# Antibody variants against UPF0102 protein B5E84_09530

The target was bacterial UPF0102 protein B5E84_09530: MNNRRKGSIREHLAAAYLAEQGLEILEYNYRTARGEIDLVAREGDTLVFVEVKYRKDSRMGFPQEAVTRSKQQTIRQTAAAYLAERTEGAGHPCRFDVVAVLGEEITWIRNAF

The starting antibody Fv, numbered sequentially along each chain, was: VH: QVQLQESGPGLVKPSETLSLTCTVSGFSVSDYPWHWVRQAPGKGLEWLGVIFKDEKTKYNTPFTSRLTISVDTSKNQFSLKLSSVTAADTAVYYCARSDNNYFDHWGQGTLVTVSS VL: EIVLTQSPDFQSVTPKEKVTITCRASQSVYSMLHWYQQKPDQSPKLLIKHASELVSGIPSRFSGSGSGTDFTLTINSLEAEDAATYYCQQSDQYPWTFGQGTKLEIK

Predicted structure:
């Protein structure tokens, strides 16, 4: 597996948190002409596509609620490209998570969309 | 408040198995990753391995053939077994919890001496 | 595996002086670098997490800085109780690793 470790500091914070939860980190910053996925991870047989959000102040807009429908659709399309390119589309279960980083504090939202 | 306490025999003979238990109070052992770290007399800290919430493990490379970390949720404990010990395994053994990838709680440590 | 090299190995220091301890990683660990204090016959105690975040309850004379491969722990006005061995630890990759330690003594 190609181990891409060139994410931002906050993406590395999120990835290290998820790895500590037992997820295997597969790739940072998977990109296509139409979109990108911040992290790709695996929990068991499930591929987990992760959006990393950074906030200084959480008073307005919980990170899960901040991912617009347009952004969600872009992420889903990019994940489909990942499946075709990396897995031959072999029927892996998929999940879309958000990891919110507030300073150094992590909130992990499973099945965020 | 989280508290960790190591227990087990302080003396182990060469070639035998070193066995330690860490008793956890204040939190469920199922909710966090748990680690073993050791320190030979007068030496630095050495990470041995971790057991994750899903009970998968990762071990430091020199120990992959000799180390087993396991959890007993009914007793709220996790444990270490290190087989085929030699004098080089004489150390203070610490159990520790990680949260967000740093060790936020440590046991008091227990000295294990490997001697004939 | 990521090797952490601390400098100096040992330092004899006068109270109220500024002390600087460095930790160099063999490859980038981003901000996944933490500092611990260990006094004789005691467990390690976390001082700084994620390179620069001071842990609640730790005196403000302690600070951390750096990212990537080069990190610094600073004790801005040393007190006698700060005589201890200090370790850096990385958690960017398994296996997690520690630096070899820096022993501070009061002179």
């Amino acid at each position: 597996m190609n181990n891409r470790r060139k994410g931002s500091i906050r993406e590395h914070l999120a990835a290290a948190y998820l790895a500590e939860q037992g997820l295997e980190i597969l790739e940072y910053n998977y990109r296509t002409a139409r979109g990108e996925i911040d992290l790709v991870a695996r929990e068991g047989d499930t591929l987990v596509f992760v959006e990393v959000k950074y906030r200084k102040d959480s008073r307005m807009g919980f990170p899960q609620e901040a991912v617009t429908r347009s952004k969600q659709q872009t992420i889903r399309q990019t994940a489909a490209a990942y499946l075709a390119e990396r897995t031959e589309g072999a029927g892996h279960p998929c999940r879309f998570d958000v990891v919110a980083v507030l300073g150094e504090e992590i909130t992990w939202i499973r099945n965020a969309f | 408040q989280v508290q960790l306490q190591e227990s087990g025999p302080g003396l182990v003979k060469p070639s035998e198995t070193l066995s330690l238990t860490c008793t956890v109070s204040g939190f469920s052992v199922s909710d966090y990753p748990w680690h073993w770290v050791r320190q030979a007399p007068g030496k630095g800290l050495e990470w041995l391995g971790v057991i994750f919430k899903d009970e998968k493990t990762k071990y430091n490379t020199p120990f992959t053939s000799r180390l087993t970390i396991s959890v007993d949720t009914s007793k709220n404990q996790f444990s270490l077994k290190l087989s085929s010990v030699t004098a080089a395994d004489t150390a203070v053994y610490y159990c520790a919890r990680s949260d967000n990838n740093y060790f936020d709680h440590w046991g008091q440590g227990t000295l294990v001496t490997v001697s004939s | 595996e990521i090797v952490l090299t601390q400098s100096p190995d040992f330092q004899s220091v006068t109270p109220k002086e500024k002390v600087t301890i460095t930790c160099r990683a063999s490859q980038s660990v981003y901000s996944m670098l933490h500092w611990y204090q260990q006094k004789p016959d005691q467990s390690p105690k976390l001082l700084i997490k994620h390179a620069s975040e001071l842990v609640s309850g730790i005196p403000s004379r302690f600070s951390g800085s750096g990212s990537g491969t080069d990190f610094t722990l600073t004790i801005n006005s040393l007190e006698a109780e700060d005589a201890a061995t200090y370790y850096c630890q990385q958690s960017d990759q398994y296996p997690w690793t520690f630096g070899q330690g820096t022993k501070l003594e009061i002179k």

All structures and effects described here were predicted by computation, and none was tested experimentally.

## Light-chain Lys49→Pro/His50→Tyr

Framework residue Lys49 grazed target Glu105, and His50 in CDR-L2 lay against target Glu104. With both replaced, the predicted interaction suffered greatly. No reliable binding geometry emerged; proline may have distorted the base of the loop, although neither edit was tried alone.

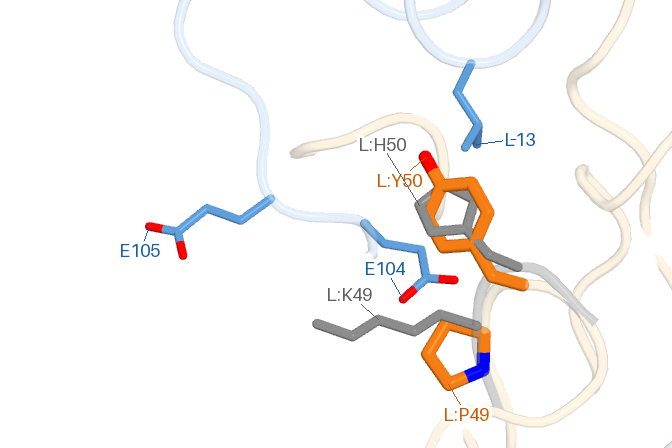
Light-chain Lys49→Pro/His50→Tyr near target Leu13, Glu104 and Glu105, with old side chains gray, new ones orange and target residues blue. The close-ups each come from a single predicted structure, whose polar contacts are dashed; the description keeps to bonds found in a majority of the models.

## Light-chain Tyr94→Phe

Tyr94 in CDR-L3 only brushed target Ala19 and Glu20. Carrying phenylalanine there, the binder was predicted to attach far more firmly, and this variant became the working design. Phe94 packed against Ala19 and light-chain Trp96 against Glu20, while heavy-chain Asn100 lost its hydrogen bond to the target's Glu104 backbone. Removing the hydroxyl probably let the ring settle against the helix without burying a polar group.

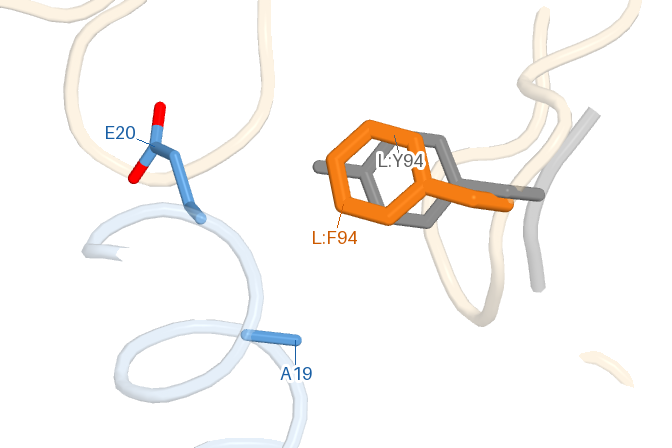
Light-chain Tyr94→Phe beside target Ala19 and Glu20.

## Heavy-chain Asn100→Gly/Asn101→Pro

Both CDR-H3 asparagines hydrogen-bonded to target Glu20 through their backbones, and Asn101 also bonded to the target backbone at Ala16 and Tyr17. The computed effect was strongly unfavorable for binding. The antibody moved elsewhere, placing Pro101 against target Arg34 and Thr74. Proline lacks an amide hydrogen and glycine loosens loops, so together they plausibly dismantled the grip on Glu20.

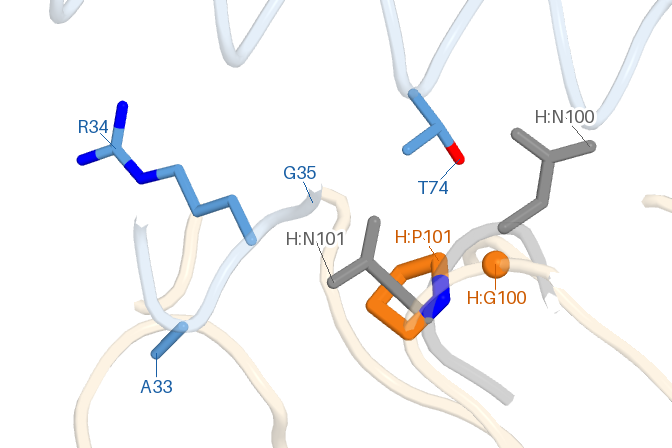
Heavy-chain Asn100→Gly/Asn101→Pro, with the binders superposed, near target Arg34 and Thr74.

## Light-chain Tyr30→Phe/Trp96→Thr

Tyr30 in CDR-L1 touched target Ile9 and His12, hydrogen-bonding to the latter, while Trp96 rested on target Glu20. Were the binder to take on these edits, the expected result would be a large loss of binding. The complex could not be modelled with confidence, perhaps owing to the missing hydroxyl, the missing indole ring or both.

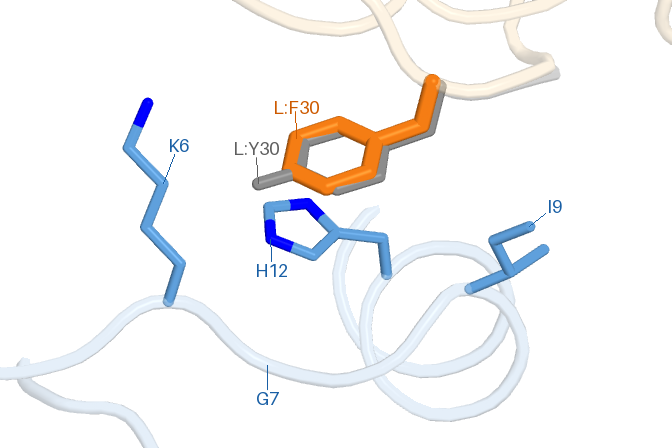
Light-chain Tyr30→Phe, superposed near target Ile9 and His12.

## Light-chain Tyr30→Ile/Met32→Leu

Tyr30 met target Ile9 and His12, and Met32 covered Leu13 and Ala16 on the same helix. The modelled interaction benefited, and both edits entered the working design. Ile30 contacted His12 and Leu13, while Leu32 kept methionine's partners. Branched aliphatic side chains apparently fitted this largely nonpolar face well enough to offset tyrosine's lost hydrogen bond, though neither edit could be credited separately.

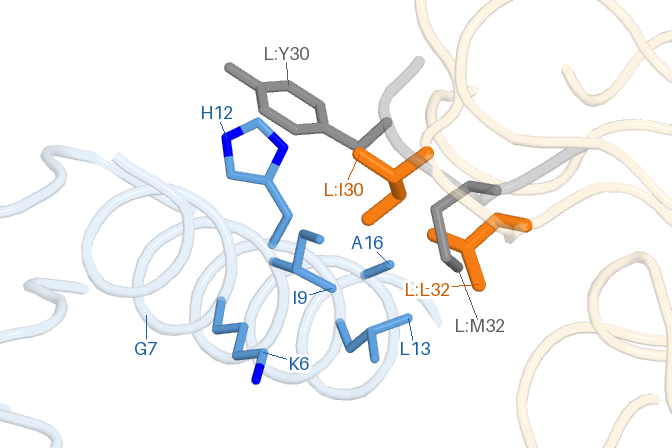
Light-chain Tyr30→Ile/Met32→Leu with target Ile9, His12, Leu13 and Ala16.

## Heavy-chain Asn100→Arg/light-chain Trp96→Arg

Both original residues engaged target Glu20, Asn100 through its backbone and Trp96 by packing. With two arginines, the binder was expected to attach far less firmly. It found no dependable placement. Although their charge complemented glutamate, the long side chains may have crowded its pocket.

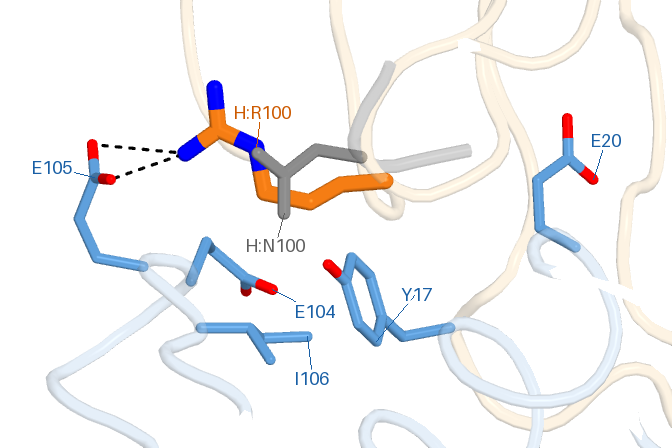
Heavy-chain Asn100→Arg near target Tyr17, Glu20 and Glu104.

## Heavy-chain Lys53→Arg/light-chain Leu32→Ser

Lys53 in CDR-H2 scarcely reached target Gln21, whereas Leu32 sat against target Leu13 and Ala16. The predicted effect on binding was unfavorable. Arg53 approached the similarly charged target Arg110, and Ser32 kept only marginal contact with the helix. Repulsion, poorer packing or both seemingly outweighed a new salt bridge between light-chain Lys49 and target Glu105.

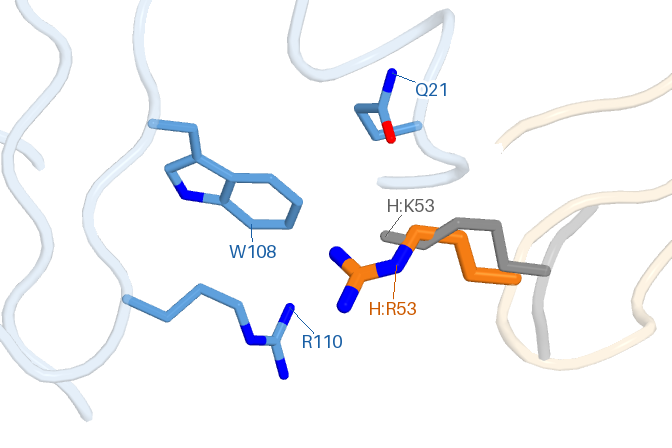
Heavy-chain Lys53→Arg with target Gln21, Trp108 and Arg110.

## Light-chain His50→Asn

His50 leaned on Glu104 in a target loop. Were the binder to adopt asparagine there, a loss of binding would be expected. Asn50 still touched Glu104, while light-chain Ile30 shifted from target Leu13 to Ile9. These contacts did not clearly explain the decline.

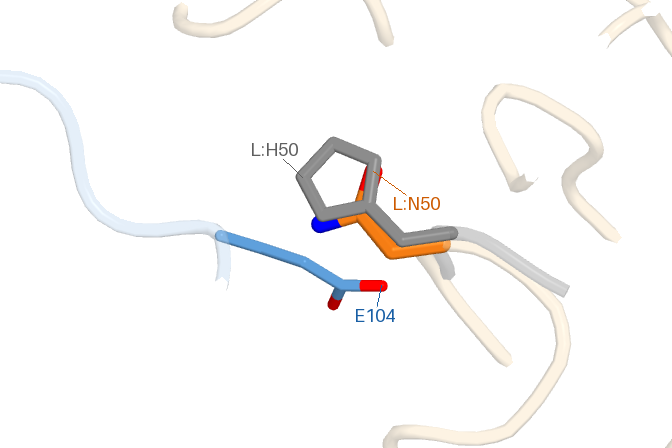
Light-chain His50→Asn beside target Glu104.

## Light-chain Phe94→Ser/Trp96→Thr

In the working design, both rings now lay against target Glu20. The computed interaction suffered severely on their replacement. No convincing complex was obtained, possibly because small polar side chains could not supply the broad packing surface of the aromatic pair.

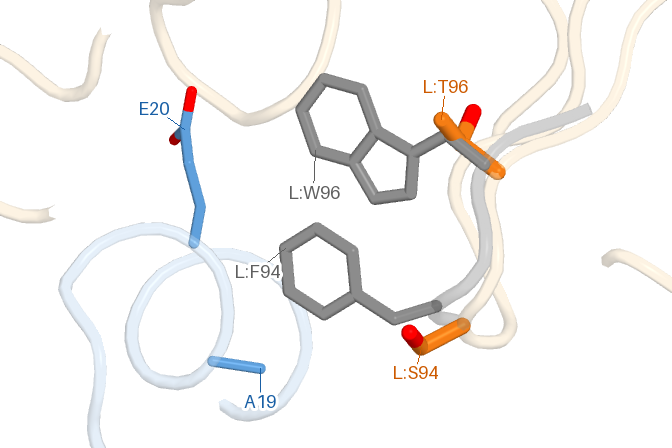
Light-chain Phe94→Ser/Trp96→Thr, superposed near target Ala19 and Glu20.

## Light-chain Leu32→Gly

Leu32 made nonpolar contact with target Leu13 and Ala16. Carrying glycine instead, the binder was predicted to hold much less firmly. Gly32 made no lasting contact, and light-chain Ile30 moved from Leu13 to target Ile9. Light-chain Ser31 reached Leu13 but apparently could not replace leucine's hydrophobic bulk, consistent with the earlier Ser32 variant.

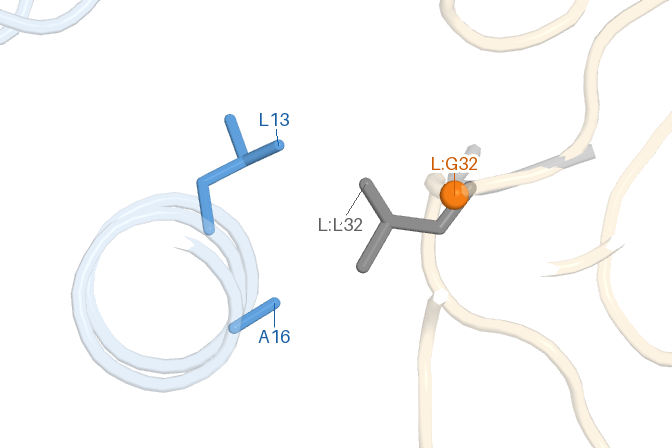
Light-chain Leu32→Gly with target Leu13 and Ala16.

## Heavy-chain Ser98→Arg/Asp99→Pro

In CDR-H3, Ser98 and the backbone of Asp99 both hydrogen-bonded to target Glu20. The modelled effect was highly unfavorable for binding, and the antibody's position became uncertain. Arginine may have been too large for serine's place, and proline could not donate a backbone hydrogen bond.

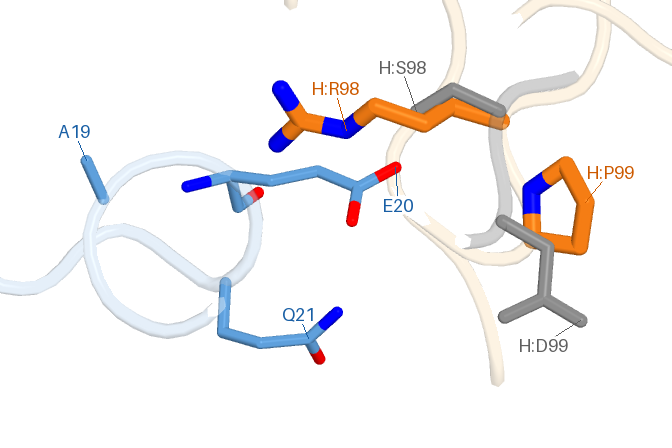
Heavy-chain Ser98→Arg/Asp99→Pro, superposed near target Ala19, Glu20 and Gln21.

## Light-chain Ile30→Leu/Phe94→Pro

Ile30 rested on target His12 and Leu13, and Phe94 on target Glu20. Taking on both edits was predicted to bring a large loss of binding. No trustworthy arrangement emerged. Exchanging an aromatic ring for proline was the more drastic change chemically, but its contribution was not isolated.

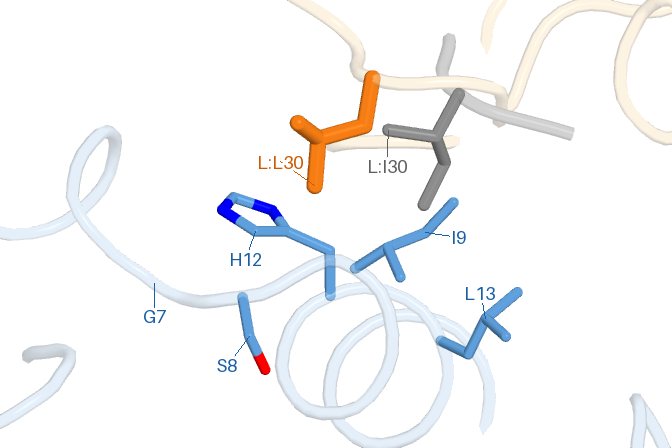
Light-chain Ile30→Leu near target Ile9, His12 and Leu13.

## Light-chain Phe94→Gly

This edit removed the Phe94 side chain from beside target Glu20. The predicted interaction suffered. Gly94 had no persistent partner, and light-chain Ile30 lost contact with target Leu13. Together with the tyrosine comparison, this suggested that a nonpolar ring suited the position.

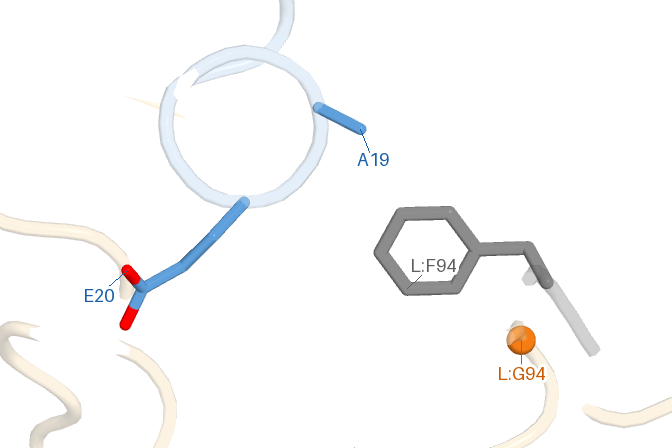
Light-chain Phe94→Gly beside target Ala19 and Glu20.

## Heavy-chain Asn101→Gly/light-chain Glu53→Thr

Asn101 contacted target Ala16, Tyr17 and Glu20, while Glu53 in CDR-L2 pressed against the likewise negative target Glu104. Carrying both edits, the binder was expected to attach more firmly, and the variant became the working design.

Gly101 kept only the backbone hydrogen bond to Glu20, and Thr53 made no stable contact. Heavy-chain Asn100 regained its bond to the Glu104 backbone, and light-chain Asp92 packed and hydrogen-bonded with target His12. Relief of charge repulsion, a better-seated CDR-H3 or both could have accounted for the gain.

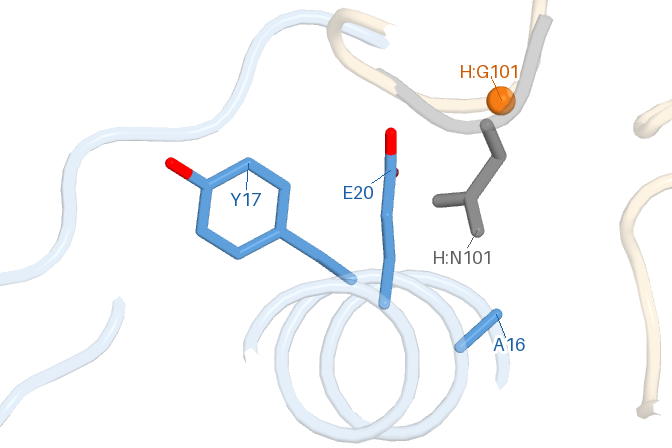
Heavy-chain Asn101→Gly with target Ala16, Tyr17 and Glu20.

## Heavy-chain Ser98→Arg/Asn100→Val

Ser98 hydrogen-bonded to target Glu20, while Asn100 touched target Tyr17 and bonded to both Glu20 and the Glu104 backbone. The computed effect on binding was very unfavorable. The variant could not be placed reliably, perhaps because arginine crowded Glu20 or because valine's side chain could not hydrogen-bond.

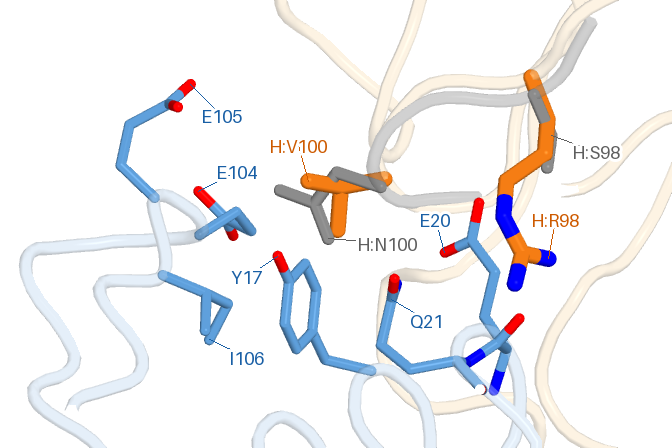
Heavy-chain Ser98→Arg/Asn100→Val, superposed near target Tyr17, Glu20 and Glu104.

## The final design and the target's preferences

The best design combined light-chain Tyr30→Ile/Met32→Leu/Glu53→Thr/Tyr94→Phe with heavy-chain Asn101→Gly. Its interface was modelled with confidence, and its predicted binding was far better than that of the start.

Its sequence was: VH: QVQLQESGPGLVKPSETLSLTCTVSGFSVSDYPWHWVRQAPGKGLEWLGVIFKDEKTKYNTPFTSRLTISVDTSKNQFSLKLSSVTAADTAVYYCARSDNGYFDHWGQGTLVTVSS VL: EIVLTQSPDFQSVTPKEKVTITCRASQSVISLLHWYQQKPDQSPKLLIKHASTLVSGIPSRFSGSGSGTDFTLTINSLEAEDAATYYCQQSDQFPWTFGQGTKLEIK

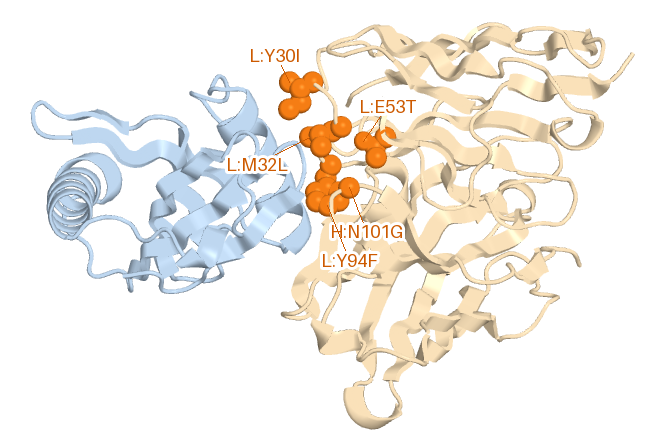
The final complex, with the target pale blue, the binder pale orange and side chains differing from the start as orange spheres.

The predictions favored a binder that surrounded target Glu20. Heavy-chain Ser98 and the backbone of residues 99–101 supplied hydrogen bonds, while heavy-chain Pro33 and Phe52 and light-chain Phe94 and Trp96 provided packing. The preferred arrangement had a small hydroxyl side chain at heavy-chain 98, asparagine at 100 and a free backbone amide at 101, alongside aromatic rings at light-chain 94 and 96.

Along target His12, Leu13 and Ala16, the predictions favored substantial aliphatic side chains at light-chain 30 and 32. Beside target Glu104, they preferred histidine to asparagine at light-chain 50 and, on the evidence of a paired edit, a neutral residue at 53.

They disfavored shrinking light-chain 32 or 94. Every variant introducing proline, or arginine around Glu20, was also predicted to bind far worse, although each carried two edits.